The target is a GIY-YIG catalytic domain protein from Bacillota.

Target sequence: MCKVYALLCKDGSIYTGWTKDVQKRLKQHNDGKGAKYTKSHGPCTLLCTWECLSPSHALKLEYQIKKLSHEQKLILIENTKIKKSPSHF

Starting nanobody binder, numbered sequentially like the target: QVQLVESGGGLVQAGGSLRLSCAASGFTIDGYDMGWYRQAPGKEREFVAAITWIFGKTYYADSVKGRFTISRDNAKNTVYLQMNSLKPEDTAVYYCAVIDLGGGYRLSDVHYWGQGTQVTVSS

Predicted complex (target, then binder):
Amino acid sequence: MCKVYALLCKDGSIYTGWTKDVQKRLKQHNDGKGAKYTKSHGPCTLLCTWECLSPSHALKLEYQIKKLSHEQKLILIENTKIKKSPSHF
Amino acid sequence: QVQLVESGGGLVQAGGSLRLSCAASGFTIDGYDMGWYRQAPGKEREFVAAITWIFGKTYYADSVKGRFTISRDNAKNTVYLQMNSLKPEDTAVYYCAVIDLGGGYRLSDVHYWGQGTQVTVSS
């Protein structure tokens, strides 16, 4: 039930985090109660999520994403979104 | 919950080819490093190939380099092993695996094992 997520912030930057409830966490970010970064760079919109089997895996996945350059993050996210687009149903 | 089910194994003549598939259920492989391992009769399980989650970088045991190709299809939740130029020493049970991020590819770095599929290469 853990998910790693990527947000597109108003300034075009990408924020990465993890949570057990993506919708609740997104609201916290946009209410200024999520993180210092998203408070000063918001509002933010959800780009994609990755399902994780445990909080330990979610932390490792988040760390791997945070090490990526902005360009690398965009490529990773776009690849993830392309695979999900045909499953609109 | 977490299941890895291998298929595509069988009997093949030396020099032949097989393609193994690993169907994952109970989780999505998008976000995980994946690998193939094998165990010949009377021997320890050994690393064959791995593919990373980030950009699909691949790694191979020396004994299979140039002959085997690992790939992944995250949309189908499936990992593949294309095995070409098969030799009798490739005879083993082949296991799909979920590998811990940031570790090596040793047996202790595997989180979940598949059920295994038998590959038999006759001379």

All structures and effects described here come from computational prediction and may not reflect real binding.

Trial 1 replaces I with E at position 54 (CDR2) and L with R at position 101 (CDR3), and the binder is predicted to bind less strongly. In the starting design, I54 rests on target Q64 and L68, and L101 lies against the target helix bearing H57, K60, L61 and Q64. The variant cannot be placed reliably. Charges probably suit these partly nonpolar surfaces poorly, though either replacement could be responsible. The starting design remains the baseline.

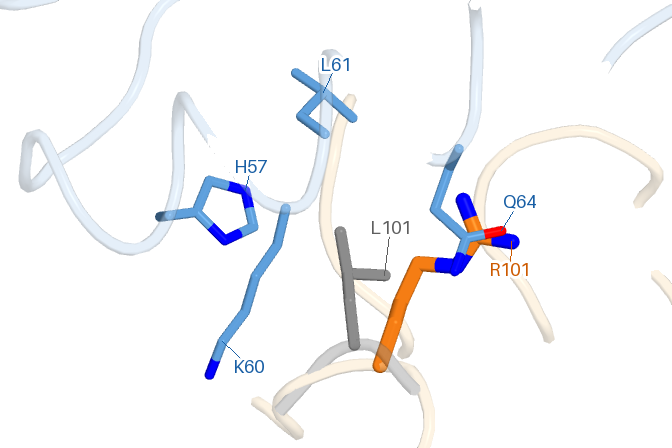
L to R at position 101, overlaid on the earlier pose near target H57, K60, L61 and Q64, with the old side chain gray, the new one orange and target residues blue. In every panel, a dashed line is a polar contact in that particular model; the description keeps to bonds found in a majority of the models.

In trial 2, carrying F to W at position 55 (CDR2) and H to L at position 111 (CDR3), the binder is greatly improved in predicted binding. W55 covers the same target residues as F55: L68, Q72, I75 and L76. Neither residue at 111 makes steady contact. Binder W53 gains a hydrogen bond to target Q64, while I54 loses its contact there. The larger ring may fill this mostly hydrophobic patch better, but neither replacement is tested alone. Both enter the baseline.

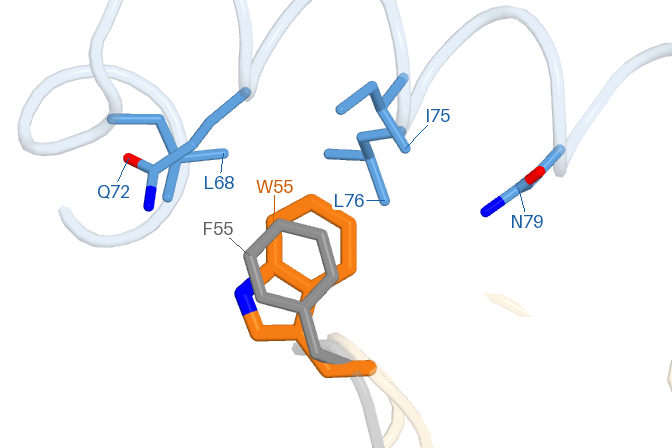
F to W at position 55, with target L68, Q72, I75, L76 and N79.

Trial 3 mutates L to D at position 101, and modelled binding is sharply diminished. Leucine's packing against target H57, K60, L61 and Q64 gives way to an uncertain pose. Despite the nearby lysine, a short, charged side chain apparently cannot stand in for a hydrophobic one. The baseline is kept.

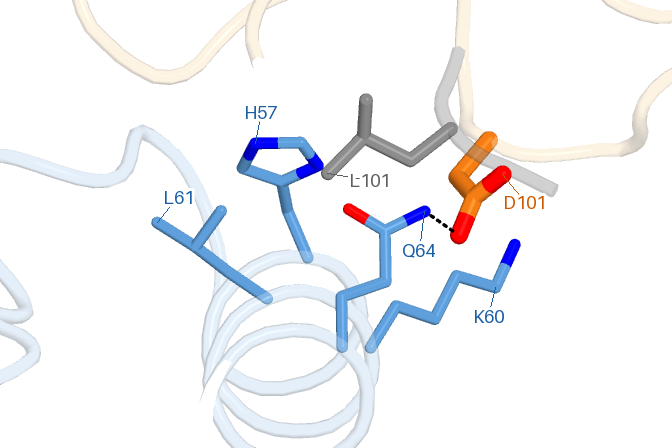
L to D at position 101, with target H57, K60, L61 and Q64.

In trial 4, G to R at position 31 (CDR1) with L to V at position 101 leaves the predicted hold on the target about as it was. R31 keeps glycine's backbone hydrogen bond to target H57, adds one to the E51 backbone, and lies against W50 and L61. The smaller V101 retains H57, K60 and Q64 but loses L61. The pose shifts: binder framework residues R72 and N74 reach target P86 and S85, respectively, and binder T28 leaves E51. Gains and losses may cancel, and neither replacement is retained.

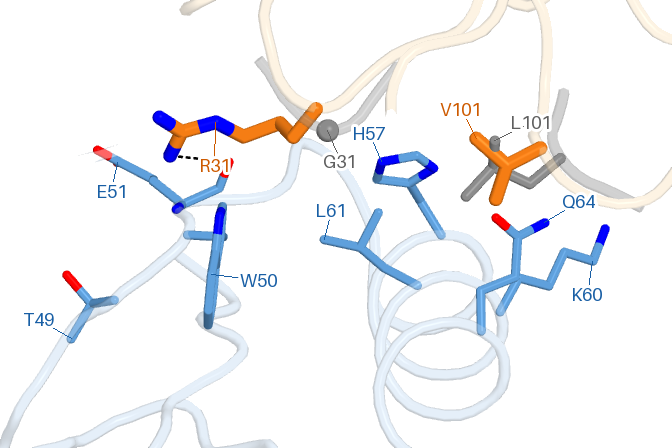
G to R at position 31 and L to V at position 101, with target W50, E51, H57, K60, L61 and Q64.

For trial 5, T to S at position 52 (CDR2), the model indicates improved binding. Neither residue touches the target steadily, so the contacts do not explain the gain. Removing a methyl group might help the adjoining loop residues settle. S52 joins the baseline.

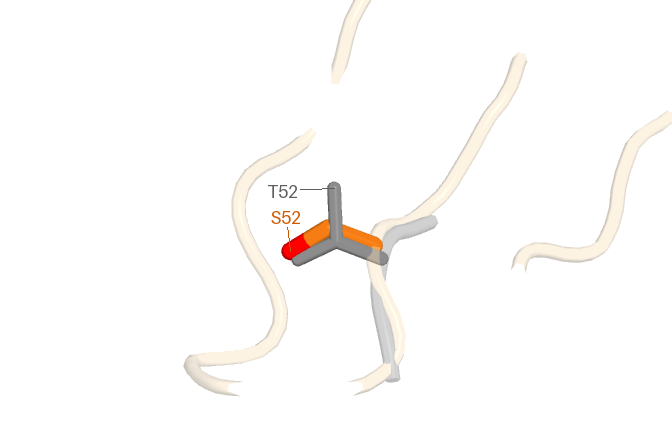
T to S at position 52, with no target residue close enough to show.

If the binder receives I to V at position 54 and L to Q at position 101, as in trial 6, it is expected to bind far less strongly. In the baseline, I54 contacts target L68 and L76, and L101 contacts H57, K60 and L61. No dependable pose emerges for the variant. Trimming one hydrophobic side chain and making the other polar plausibly weakens both contacts. The baseline stands.

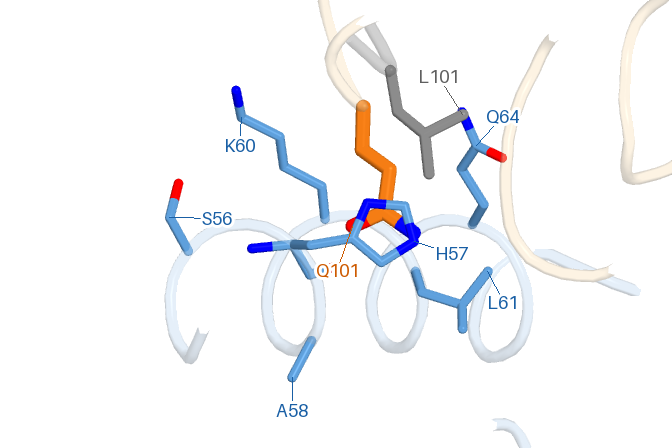
L to Q at position 101, overlaid on the earlier pose near target H57, K60, L61 and Q64.

With D to K at position 100 (CDR3) and L to F at position 101, the trial 7 binder is severely impaired in predicted binding. D100 forms a salt bridge with target K60, so a lysine would set like charges together, and phenylalanine may crowd the helix where leucine fits. The variant's placement is too uncertain to distinguish these explanations, and it is discarded.

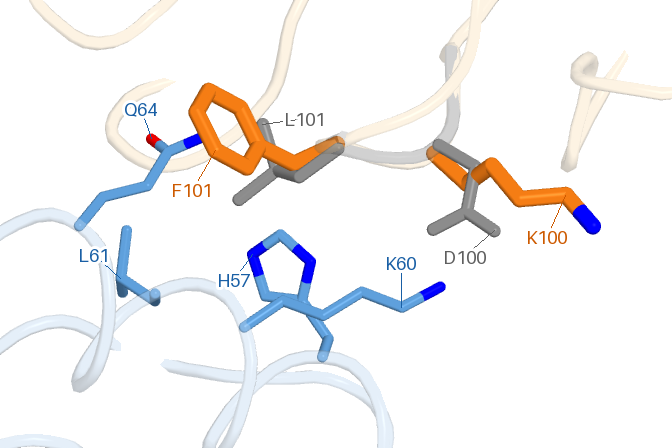
D to K at position 100 and L to F at position 101, overlaid on the earlier pose near target H57, K60, L61 and Q64.

Trial 8 mutates T to N at position 28 (CDR1) and W to Q at position 55, and computed binding is greatly diminished. N28 only grazes target E51, on which threonine rested. Q55 gives up L68, I75 and L76 and merely brushes Q72. Binder W53 also loses its hydrogen bond to Q64. Added packing by binder positions 54, 100 and 101 does not compensate, probably because the hydrophobic patch is left uncovered. The baseline is unchanged.

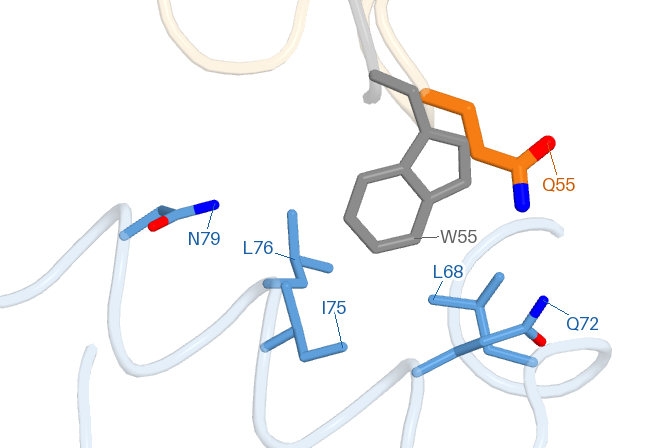
W to Q at position 55, with target L68, Q72, I75, L76 and N79.

In trial 9, D to S at position 30 (CDR1) with W to F at position 55 leaves the modelled hold essentially as it was. D30 skims target W50, E51 and T80, and S30 skims only W50. F55 retains tryptophan's partners, and binder I54 regains Q64. Either ring therefore seems adequate, which cautions against crediting the trial 2 gain to tryptophan alone. The baseline keeps D30 and W55.

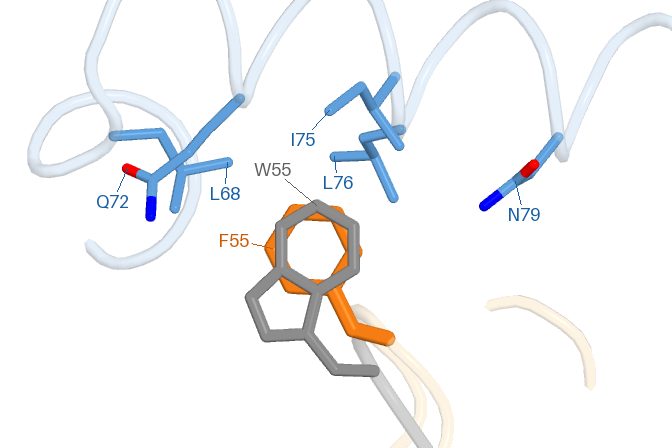
W to F at position 55, with target L68, Q72, I75, L76 and N79.

For trial 10, D to W at position 100, the prediction is badly impaired binding. A bulky, neutral ring cannot reproduce the salt bridge to target K60, and the model finds no convincing pose. Together with trial 7, this suggests that a small acidic residue suits the site. D100 stays.

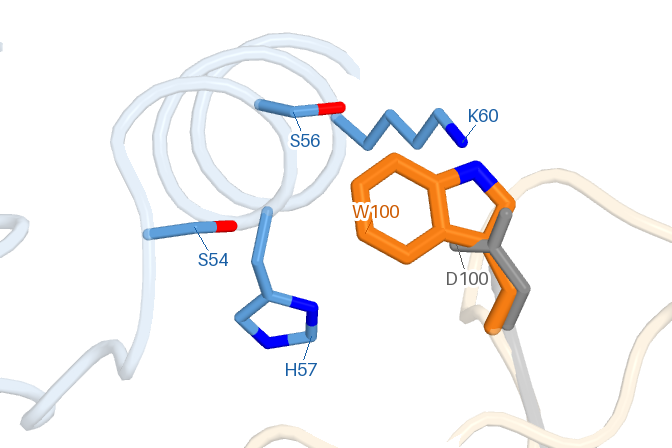
D to W at position 100, overlaid on the earlier pose near target S54, S56, H57 and K60.

Given T to K at position 28 and D to V at position 30, the trial 11 binder is predicted to bind more strongly. K28 preserves the packing on target E51, a strand residue, and adds a salt bridge to it. V30 lightly touches W50 and T80 but no longer E51. Adding a positive charge and removing a negative one near this glutamate may both help. The pair enters the baseline.

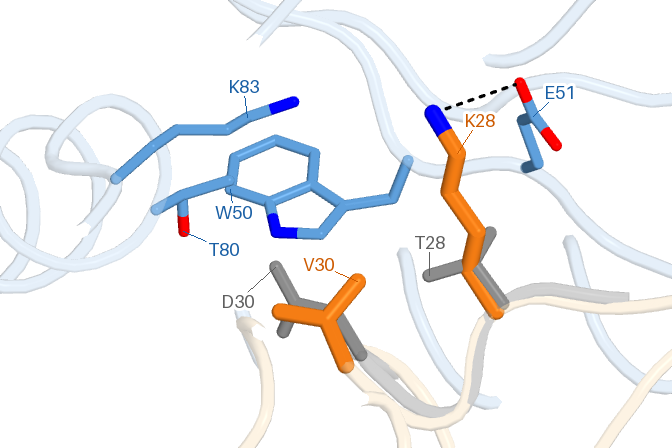
T to K at position 28 and D to V at position 30, with target W50, E51, T80 and K83.

In trial 12, carrying I to F at position 54 and W to Y at position 55, the binder is heavily impaired in modelled binding. F54 keeps target L76 but loses L68, and Y55 trades tryptophan's packing for a hydrogen bond to Q72. The salt bridge from binder K28 also disappears, while binder A75 and D100 gain packing on target K83 and K60. An aromatic ring at 55 is apparently not sufficient, although F54 may be what displaces it. Neither replacement is kept.

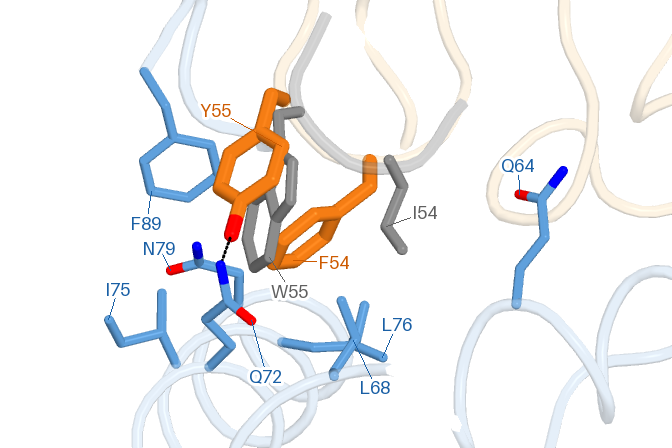
I to F at position 54 and W to Y at position 55, with target Q64, L68, Q72, I75 and L76.

Trial 13 mutates Y to N at position 32 (CDR1) and W to I at position 55, and expected binding is much diminished. Y32 packs against target L53 and H57 and hydrogen-bonds to the L53 backbone, whereas N32 scarcely reaches either. I55 has no lasting contact. Binder V2 and Y112 also leave L53, and the K28 salt bridge breaks, although I54 and L101 gain packing on the target helix. Both new side chains seem too short for their sites. The baseline is retained.

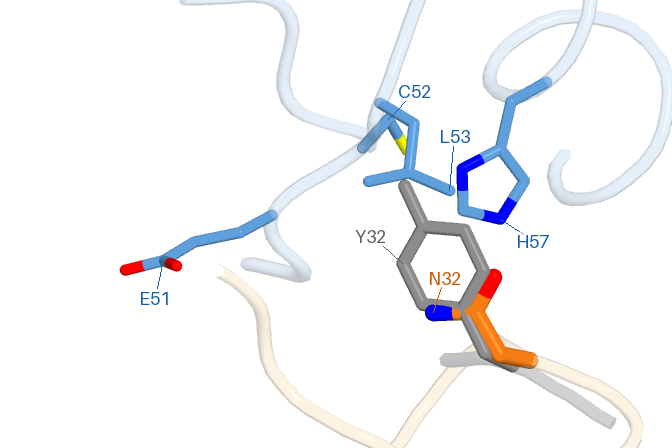
Y to N at position 32, with target E51, C52, L53 and H57.

In trial 14, F to Y at position 27 (CDR1) with G to R at position 31 leaves the predicted hold far looser. In the baseline, F27 rests on target loop residue L53 and the G31 backbone bonds to H57; the variant has no reliable pose. R31 is tolerated in trial 4, so suspicion falls on the tyrosine hydroxyl, though the surrounding sequence differs. Both replacements are dropped.

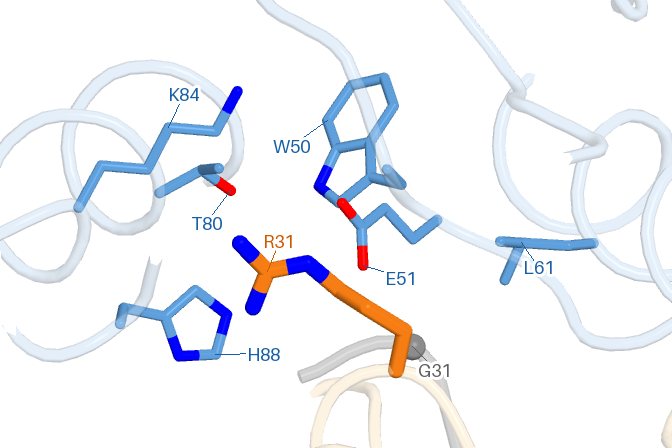
G to R at position 31, with target W50, E51, L61 and T80.

For trial 15, G to L at position 26 (CDR1) with F to Y at position 27, the model gives greatly impaired binding. G26 just brushes target L53 beside F27, and the variant's position is unresolved. The recurrence of Y27 suggests that a hydroxyl is unwelcome here, but losing glycine's flexibility could also distort the loop. The baseline stands.

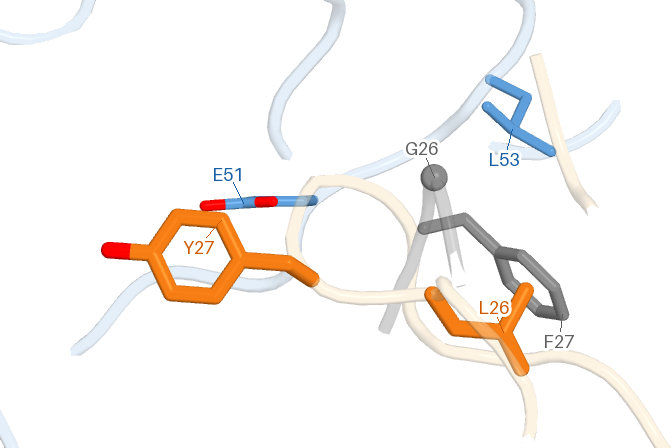
G to L at position 26 and F to Y at position 27, overlaid on the earlier pose near target E51 and L53.

If Y becomes F at position 32 and L becomes F at position 101, as in trial 16, the binder is expected to bind much less strongly. F32 lacks the hydroxyl available for bonding to the target L53 backbone, and F101 again puts a ring where leucine meets H57, K60 and L61. No credible pose results, and either change could be the cause. Neither is adopted.

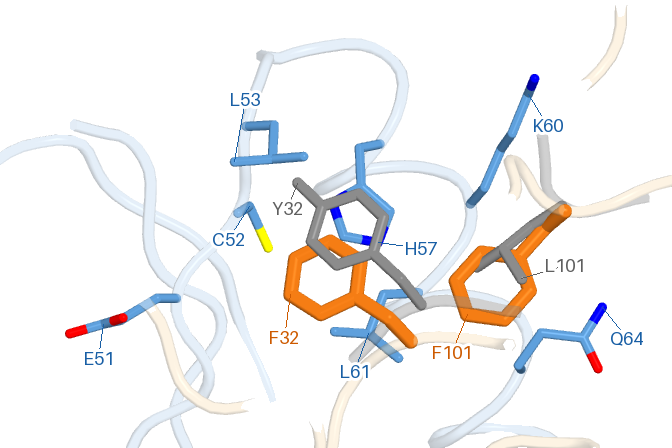
Y to F at position 32 and L to F at position 101, with target L53, H57, K60 and L61.

The best design is the trial 11 variant, which has a confidently modelled interface and far better predicted binding than the start. It carries T to K at position 28, D to V at 30, T to S at 52, F to W at 55 and H to L at 111.

Final sequence: QVQLVESGGGLVQAGGSLRLSCAASGFKIVGYDMGWYRQAPGKEREFVAAISWIWGKTYYADSVKGRFTISRDNAKNTVYLQMNSLKPEDTAVYYCAVIDLGGGYRLSDVLYWGQGTQVTVSS

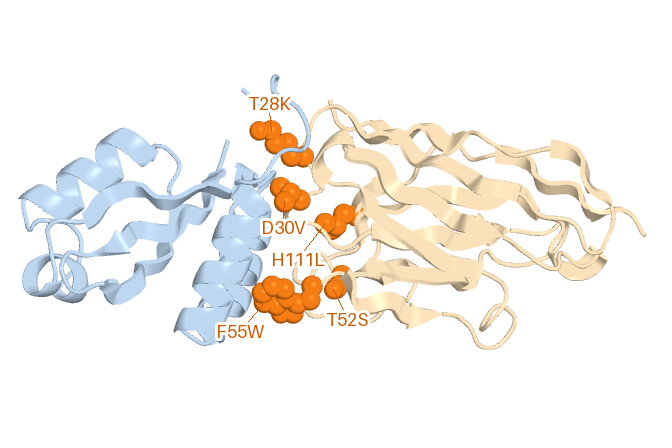
The final complex, with the target pale blue, the binder pale orange and side chains that differ from the start as orange spheres.

Against this target, the predictions favor hydrophobic cover of L61, I65, L68, I75 and L76, supplied by binder W53, I54 and either W or F at 55. Binder position 101 is best served by a medium-sized aliphatic residue, with valine tolerated alongside R31. Around target L53, the predictions favor binder F27 and Y32, supported by V2 and Y112, with the backbone at 31 bonded to target H57. They also favor complementary charges: binder D100 against target K60, and binder K28, together with V30, near target E51. S52 and L111 belong to favored designs without making steady contact. Changes to avoid, though mostly tested in pairs, are charged, polar or aromatic residues at binder position 101, Q, I or Y at 55, E, V or F at 54, Y at 27, and loss of D100 or Y32.